Researcher: The target is a DUF2249 domain-containing protein from Hyphomicrobiales.

Target sequence: MTPIAAETERVIDIKDIDPRHRHMIIQQLVAHLAPGASLQLVVDHDPKPLRFQLEAKHGAHCQWTYLEQGPDIWRVRLQL

Starting minibinder: NLRRARWRRERRIWRRVLIVAIQVFIDYKKFEGLYDEEALFREFRNSLREGGFKLKYFTEDDVREDFRRIFNQ

This is the structural model for those sequences.
């Protein structure tokens, strides 16, 4: 087993992105993730609509984990 | 000029998205032991097109340059 998570988990801050584009961006990133890869999202609110969309499309294969739950900064780990 | 400033800001934001997409793709492909840069770039490019990702701020050459740079870090 090779430990790569500490140096390679990619973090994307989407709070500066137009809300209408945020869903498209994240779905594009998830579509290009290899199995087992993870991505950390940084936003300024609880991104429930995005969560529902990802769960509807990917089901149990897309794991959603809150790493920080506000009030100013929300961090979510996405893993396929 | 506000219009030019808005365009530059949006391009910076979308470039950060592109960079993360390249990093995630390359990280896993190298973990799988795949190192053919040109073949991997073509796969990445095709995946973006199939996913409907629109890169209106970037030419294919822009994407290839970022891909090559990240691949060779």
């Amino acid at each position: 087993m090779t430990p790569i998570a500490a140096e390679t988990e990619r973090v994307i801050d989407i709070k500066d992105i137009d809300p209408r584009h945020r869903h498209m961006i994240i779905q594009q990133l998830v579509a290009h993730l290899a199995p087992g890869a993870s991505l950390q999202l940084v936003v300024d609110h609880d991104p429930k609509p995005l969560r529902f969309q990802l769960e509807a499309k990917h089901g149990a294969h897309c794991q959603w984990t809150y790493l920080e739950q506000g009030p100013d900064i929300w961090r979510v780990r996405l893993q396929l | 000029n506000l219009r030019r400033a808005r365009w530059r800001r949006e391009r910076r934001i979308w470039r950060r998205v592109l960079i993360v997409a390249i990093q995630v793709f390359i990280d896993y492909k190298k973990f799988e032991g795949l190192y053919d840069e040109e073949a991997l770039f073509r796969e990445f490019r095709n995946s973006l097109r199939e996913g409907g990702f629109k890169l209106k701020y970037f030419t294919e050459d822009d994407v290839r340059e970022d891909f090559r740079r990240i691949f060779n870090q």

Modeller: All structures and binding outcomes here come from computed predictions, not measurements.

Researcher: What does Arg16→Tyr + Gly51→Tyr + Phe53→Val do to the binder? Arg16 grazes target Asp16, while target Gln28 hydrogen-bonds to the Gly51 backbone and rests against Phe53.

Modeller: It is predicted to weaken binding. No reliable pose emerges, so disruption around target Gln28 is only a possible explanation.

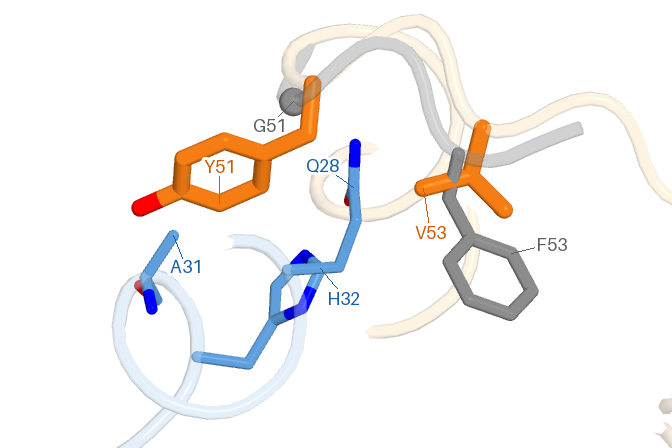
Gly51→Tyr + Phe53→Val overlaid on the parent's pose near target Gln28, Ala31 and His32, with old side chains gray, new ones orange and target residues blue. Throughout, dashed lines are the polar contacts of just the one model drawn; a bond that most other predictions lack is treated as absent in the text.

Researcher: And Phe25→Val + Leu48→Lys? The old residues lightly touch target His32 and Gln28, respectively.

Modeller: The predicted effect is negative, again with an uncertain pose. Both changes remove hydrophobic bulk that may support the binder's own fold.

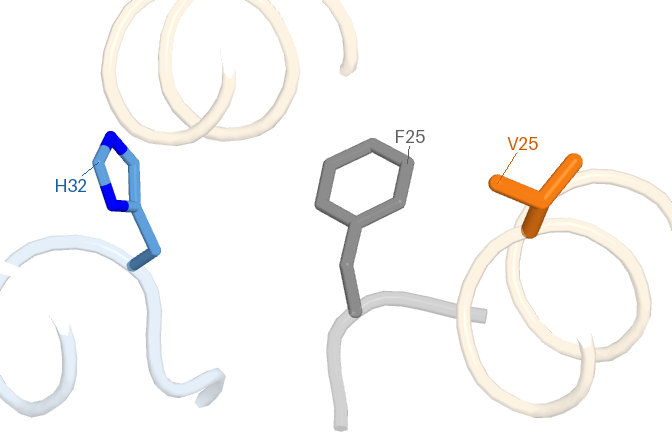
Phe25→Val overlaid on the parent's pose beside target His32.

Researcher: Consider Val17→Leu + Ala21→Met + Asp27→Gln in the first helix. Val17 meets target Ile12, Ile17 and Ile25, Ala21 brushes target Leu29, and Asp27 forms a salt bridge with target Arg10.

Modeller: This variant is predicted to bind more weakly and cannot be placed reliably. Neutral glutamine cannot form that salt bridge, which may contribute.

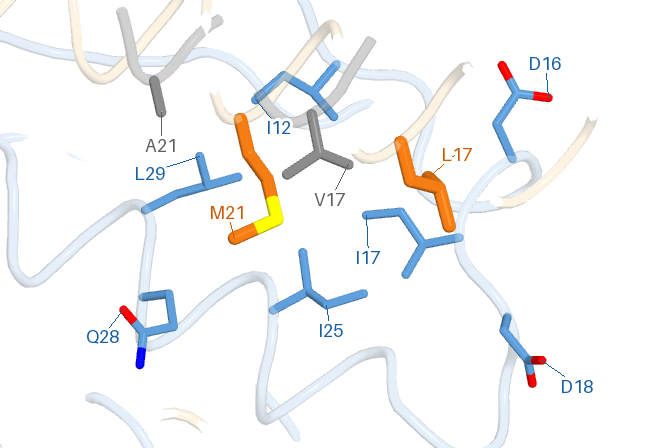
Val17→Leu + Ala21→Met near target Ile12, Ile17, Ile25 and Leu29.

Researcher: What about Asp27→Tyr + Ser47→Thr + Gly51→Glu? Asp27 pairs with target Arg10, Ser47 skims target His32, and Gly51 bonds to target Gln28.

Modeller: A predicted loss, without a trustworthy pose, so the starting design remains the parent. Removing the charge opposite target Arg10 is again a suspect.

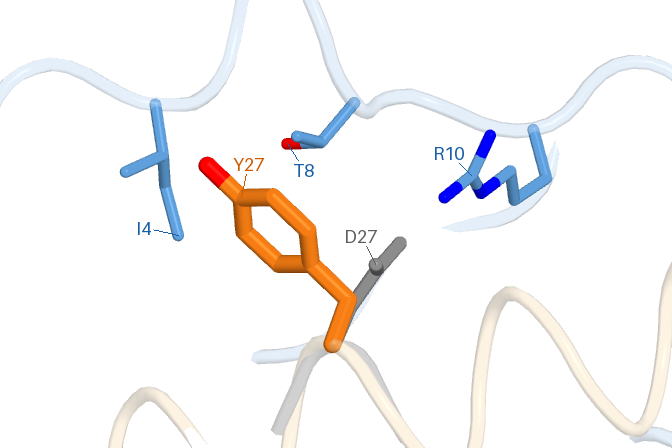
Asp27→Tyr overlaid on the parent's pose near target Ile4, Thr8 and Arg10.

Researcher: How does Val17→Ile + Ser47→Val fare? Val17 lies against the three target isoleucines, and Ser47, in the second helix, hardly reaches target His32.

Modeller: It is predicted to bind far more tightly and becomes the parent. Binder Ile17 contacts target Ile17 and Ile25, Val47 settles against target His32, and Phe53 gains target Ile25. Extra nonpolar surface probably improves the fit, though neither change can be credited alone.

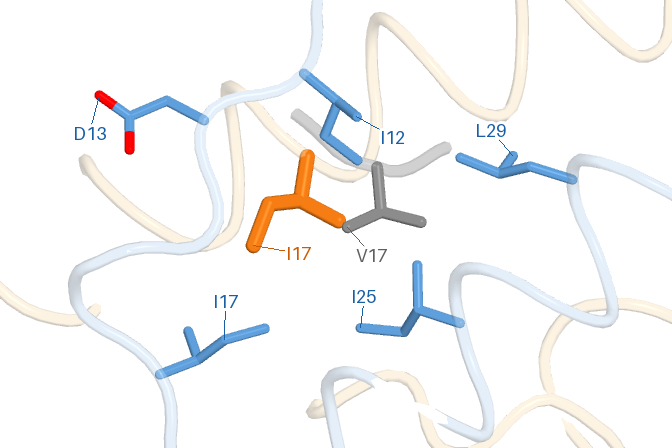
Val17→Ile among target Ile12, Ile17, Ile25 and Leu29.

Researcher: Next is Glu10→Met + Ala21→Phe + Tyr28→Lys. Glu10 has no stable partner, Ala21 just reaches target Leu29, and Tyr28 lies along target His32, Leu33 and Ala34.

Modeller: A predicted gain, and all three carry forward. Phe21 spans target Gln28, Leu29 and His32, Lys28 keeps the tyrosine's partners, and Met10 grazes target Asp16. The ring plausibly fills space that alanine leaves empty against the target's helix, but its contribution isn't isolated.

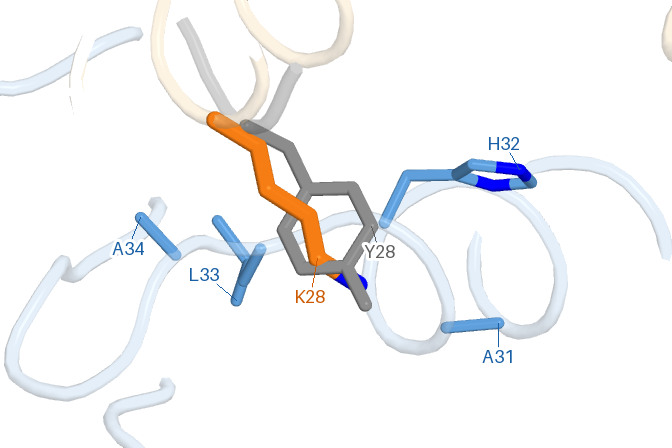
Tyr28→Lys beside target Ala31, His32, Leu33 and Ala34.

Researcher: Then Met10→Arg + Phe21→Tyr? Met10 has only that glancing contact, while Phe21 covers target Gln28, Leu29 and His32.

Modeller: Predicted binding is about the same, so the parent stays. Arg10 on the binder finds no steady partner, and Tyr21 shifts onto target Ile25 and Leu29. Keeping an aromatic ring may be enough here.

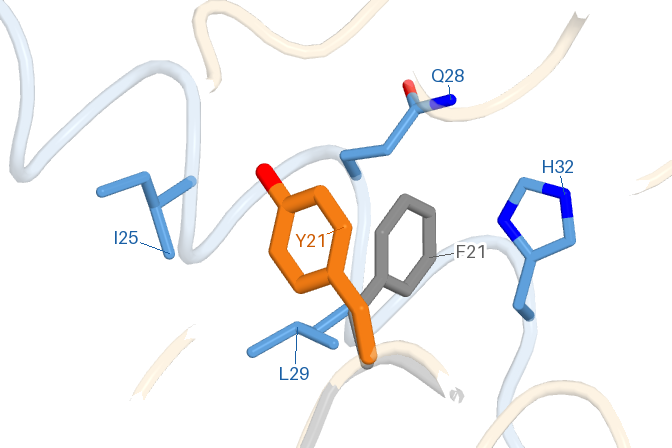
Phe21→Tyr near target Ile25, Gln28, Leu29 and His32.

Researcher: What happens with Asp27→Glu + Phe31→Met? Asp27 pairs with target Arg10, and Phe31 rests on the target loop at Ala34 and Pro35.

Modeller: The predicted effect is neutral, and neither is kept. Glu27 preserves the salt bridge, suggesting that charge matters more than length. Met31 retains only target Ala34, and Gln23 gains a hydrogen bond to target Arg10.

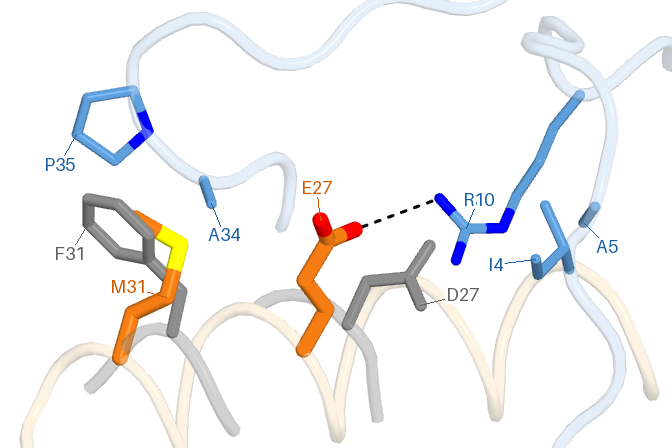
Asp27→Glu + Phe31→Met near target Arg10, Ala34 and Pro35.

Researcher: Take Ile17→Leu + Val20→Arg + Gly52→Ala. Binder Ile17 touches target Ile12, Ile17 and Ile25, Val20 meets target Ile12, and Gly52, in a loop, brushes target Met24.

Modeller: Predicted binding hardly moves, and the parent stands. Leu17 keeps only target Ile17, but Arg20 hydrogen-bonds to the target's Val11 backbone. Ala52 contacts target Met24 and Ile25, with a backbone hydrogen bond to Gln28. These additions may offset the lost packing.

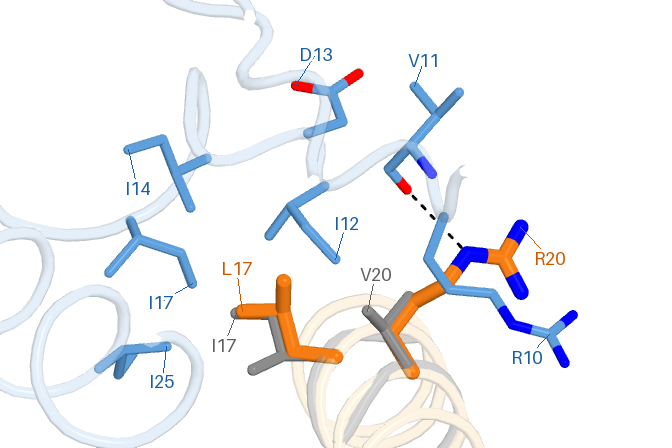
Ile17→Leu + Val20→Arg near target Val11, Ile12, Ile17 and Ile25.

Researcher: And Phe21→Tyr + Phe31→His? Phe21 sits on target Gln28, Leu29 and His32, and Phe31 on target Ala34 and Pro35.

Modeller: There is no clear predicted difference, so neither is adopted. Tyr21 again moves to target Ile25 and Leu29, while His31 keeps both loop contacts. That edge seems to accept a more polar ring.

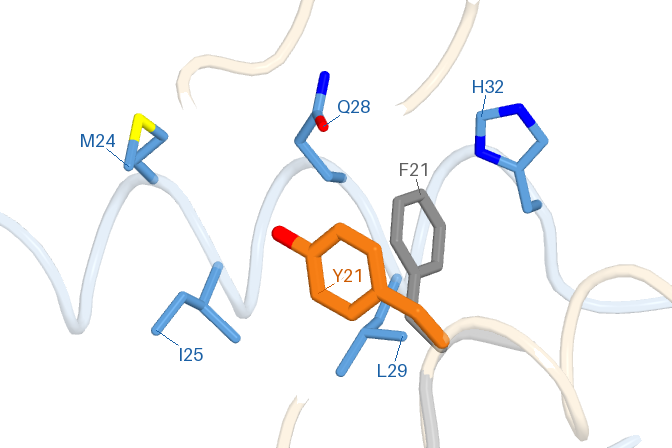
Phe21→Tyr beside target Met24, Ile25, Gln28, Leu29 and His32.

Researcher: What of Ile17→Phe + Phe21→Tyr + Lys54→Met? Binder Ile17 sits among the target isoleucines, Phe21 lies on the target's helix, and loop residue Lys54 touches and hydrogen-bonds to target His21.

Modeller: This is predicted to diminish binding sharply. Phe17 contacts target Ile12, Ile25 and Leu29, Tyr21 hydrogen-bonds to target Gln28, and Met54 has no lasting contact. Since Tyr21 is tolerated in earlier variants, two larger rings a helical turn apart may fit poorly together.

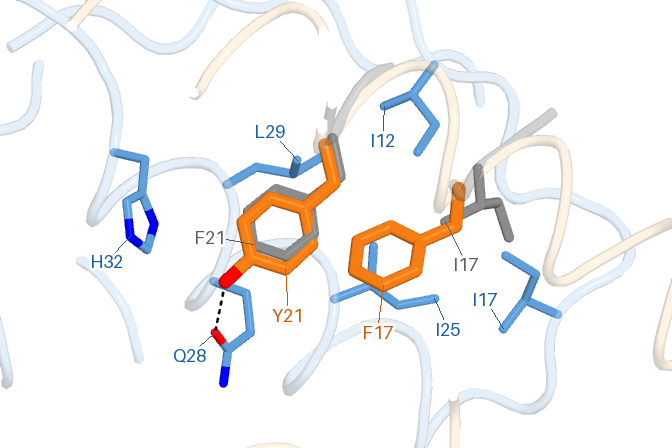
Ile17→Phe + Phe21→Tyr near target Ile12, Ile25, Gln28 and Leu29.

Researcher: How about Val24→Ile + Lys54→Pro? Val24 touches target Arg10, Leu29, His32 and Leu33, and Lys54 has its bond to target His21.

Modeller: The pair is predicted to strengthen binding and gives the new parent. Ile24 keeps target Leu29, His32 and Leu33, and Phe21 adds target Ile25. Pro54 has no steady partner, so the lysine's bond appears dispensable. Isoleucine may fill the hydrophobic patch better, or proline may stiffen the loop.

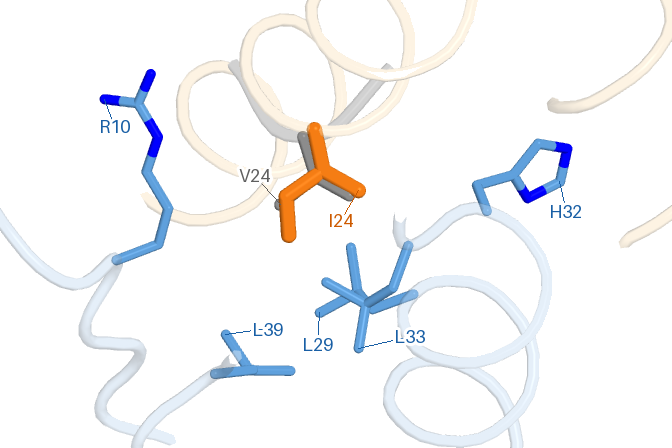
Val24→Ile near target Arg10, Leu29, His32 and Leu33.

Researcher: Now Ile17→His + Val20→Ala. Both old residues touch target Ile12, and binder Ile17 also meets target Ile17 and Ile25.

Modeller: A large predicted loss. His17 contacts target Ile14 and Ile17, while Ala20 scarcely reaches target Ile12. A polar ring and a shorter neighbour probably leave this greasy patch poorly covered.

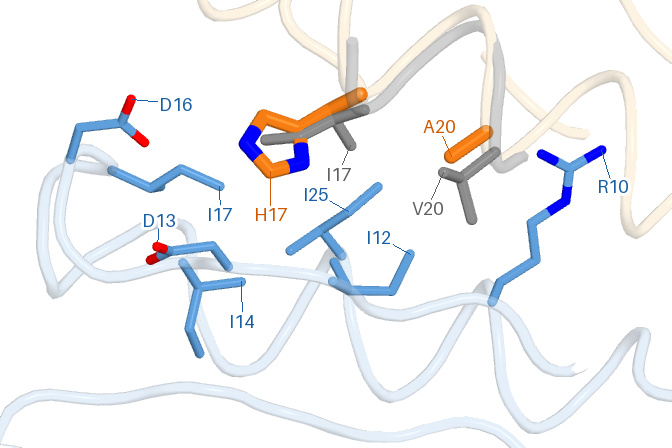
Ile17→His + Val20→Ala near target Ile12, Ile14, Ile17 and Ile25.

Researcher: What does Met10→Tyr + Trp14→Tyr + Lys28→Trp do? Met10 skims target Asp16 and Ile17, Trp14 covers target Ile17, His21 and Ile25, and Lys28 meets target His32 and Ala34.

Modeller: The variant is predicted to bind much more weakly. Tyr10 grazes target Asp16, Tyr14 keeps the tryptophan's partners and hydrogen-bonds to target His21, and Trp28 lies on target Leu33, Ala34 and Pro35. These contacts don't explain the drop.

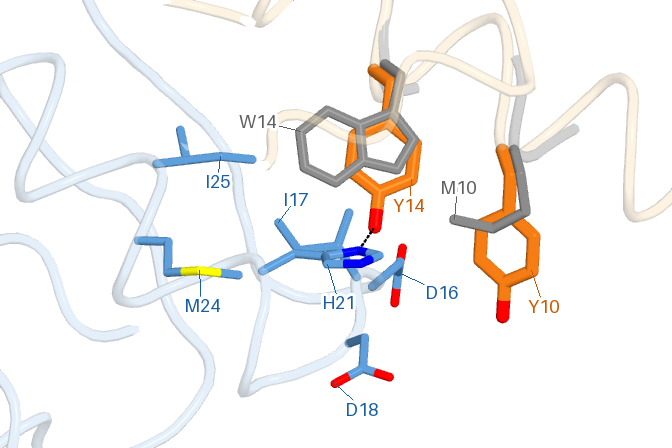
Met10→Tyr + Trp14→Tyr near target Asp16, Ile17, His21 and Ile25.

Researcher: And Ile17→Leu + Phe21→Tyr + Phe53→Leu? All three old residues touch target Ile25, among other contacts for the first two.

Modeller: The predicted effect is strongly negative. Leu17 and Tyr21 both lose target Ile25, and Leu53 only brushes it. Uncovering that side chain likely costs more than Tyr21's hydrogen bond to target Gln28 returns.

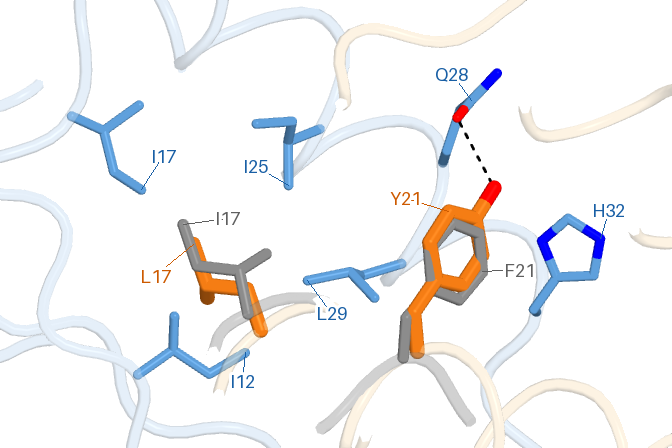
Ile17→Leu + Phe21→Tyr around target Ile12, Ile17, Ile25 and Gln28.

Researcher: Consider Ile17→Val + Phe21→His. Together the old residues cover the target's isoleucine cluster plus its Gln28, Leu29 and His32.

Modeller: Binding is predicted to weaken greatly. The pose shifts, and neither new residue holds a steady contact. Losing nonpolar bulk at both positions probably unseats the helix.

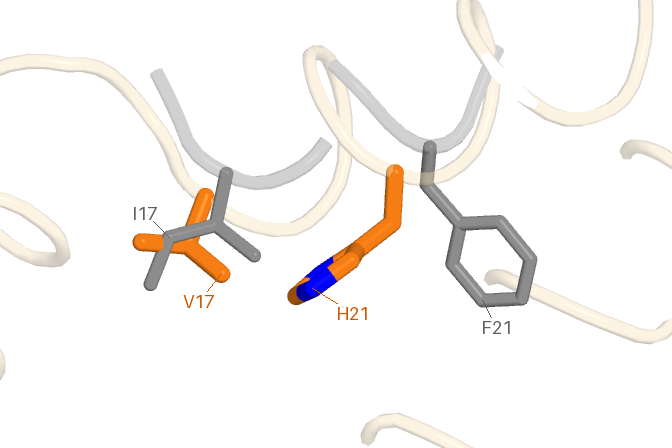
Ile17→Val + Phe21→His, with the parent overlaid on the variant's pose and no target residue near enough to draw.

Researcher: What about Phe21→Gln + Asp27→Gly? Phe21 spans target Ile25, Gln28, Leu29 and His32, and Asp27 pairs with target Arg10.

Modeller: The predicted loss is steep. Gln21 hydrogen-bonds to target Gln28 and touches Leu29, but gives up the other two. Gly27 forfeits the salt bridge and may also loosen the binder's helix.

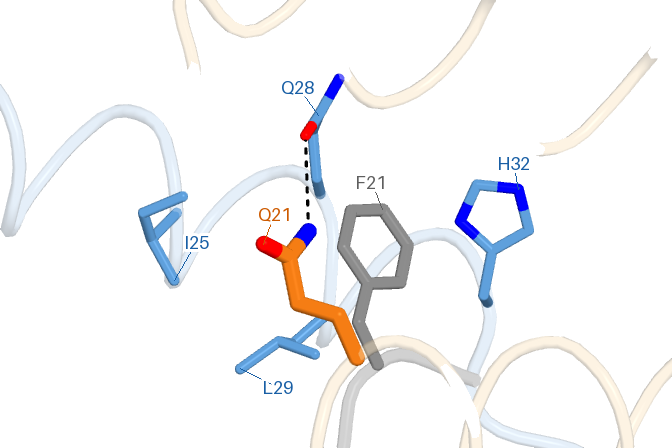
Phe21→Gln beside target Ile25, Gln28, Leu29 and His32.

Researcher: How does Ile17→Phe + Phe31→His compare? Binder Ile17 contacts the three target isoleucines, and Phe31 contacts target Ala34 and Pro35.

Modeller: It is predicted to diminish binding. Phe17 keeps all three and adds target Ile14, while His31 retains only target Pro35. With His31 tolerated earlier, the shape of Phe17 is the likelier problem, despite its extra contact.

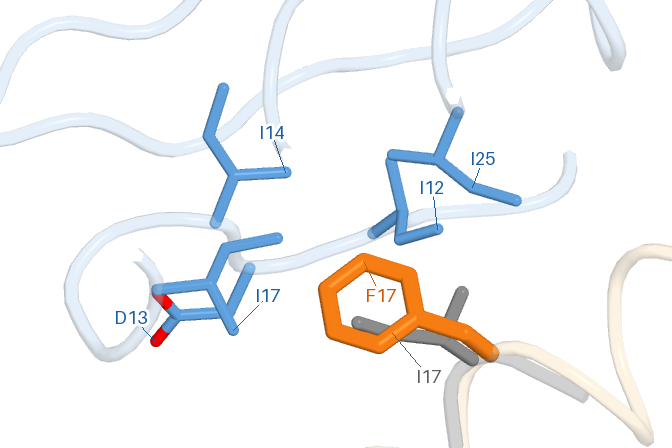
Ile17→Phe among target Ile12, Ile14, Ile17 and Ile25.

Researcher: And Gly51→Leu + Gly52→Ile, where the second helix ends? Both glycines graze target Met24, and Gly51 also skims target Gln28.

Modeller: This variant is predicted to bind more weakly. Leu51 rests on target Gln28, Ile52 brushes target His21 and Met24, and Phe21 loses target Ile25. Bulky side chains may distort this turn.

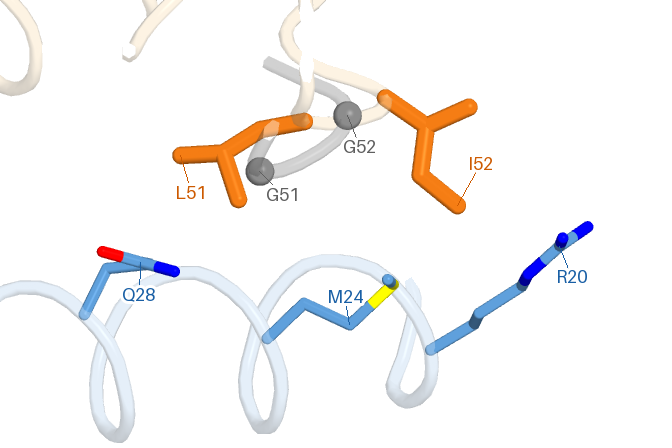
Gly51→Leu + Gly52→Ile near target Arg20, Met24 and Gln28.

Researcher: Which design is best overall?

Modeller: The one carrying Glu10→Met + Val17→Ile + Ala21→Phe + Val24→Ile + Tyr28→Lys + Ser47→Val + Lys54→Pro. It has a confidently modelled interface and is predicted to bind far more tightly than the start.

Final sequence: NLRRARWRRMRRIWRRILIVFIQIFIDKKKFEGLYDEEALFREFRNVLREGGFPLKYFTEDDVREDFRRIFNQ

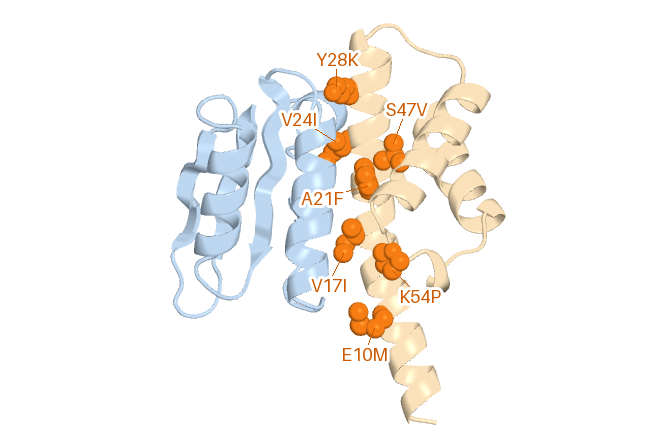
The final complex, with the target pale blue, the binder pale orange and side chains that differ from the start as orange spheres.

Researcher: What does this target want from a binder?

Modeller: The predictions favor a helix laying nonpolar side chains across target Ile12, Ile17, Ile25, Leu29 and Leu33. On the binder, that means Trp14, isoleucine at 17 and 24, Val20, and an aromatic ring at 21, most consistently phenylalanine. Binder Phe53 helps cover target Ile25, Val47 meets target His32, and an acid at binder position 27 pairs with target Arg10. Binder positions 10 and 31 appear more forgiving.

Most changes come in groups, so individual preferences are inferred. Still, the predictions argue against rings at binder position 17, smaller polar residues at 21, removing the charge at 27, replacing Gly51 with something bulky, and trading coverage of target Ile25 for a hydrogen bond.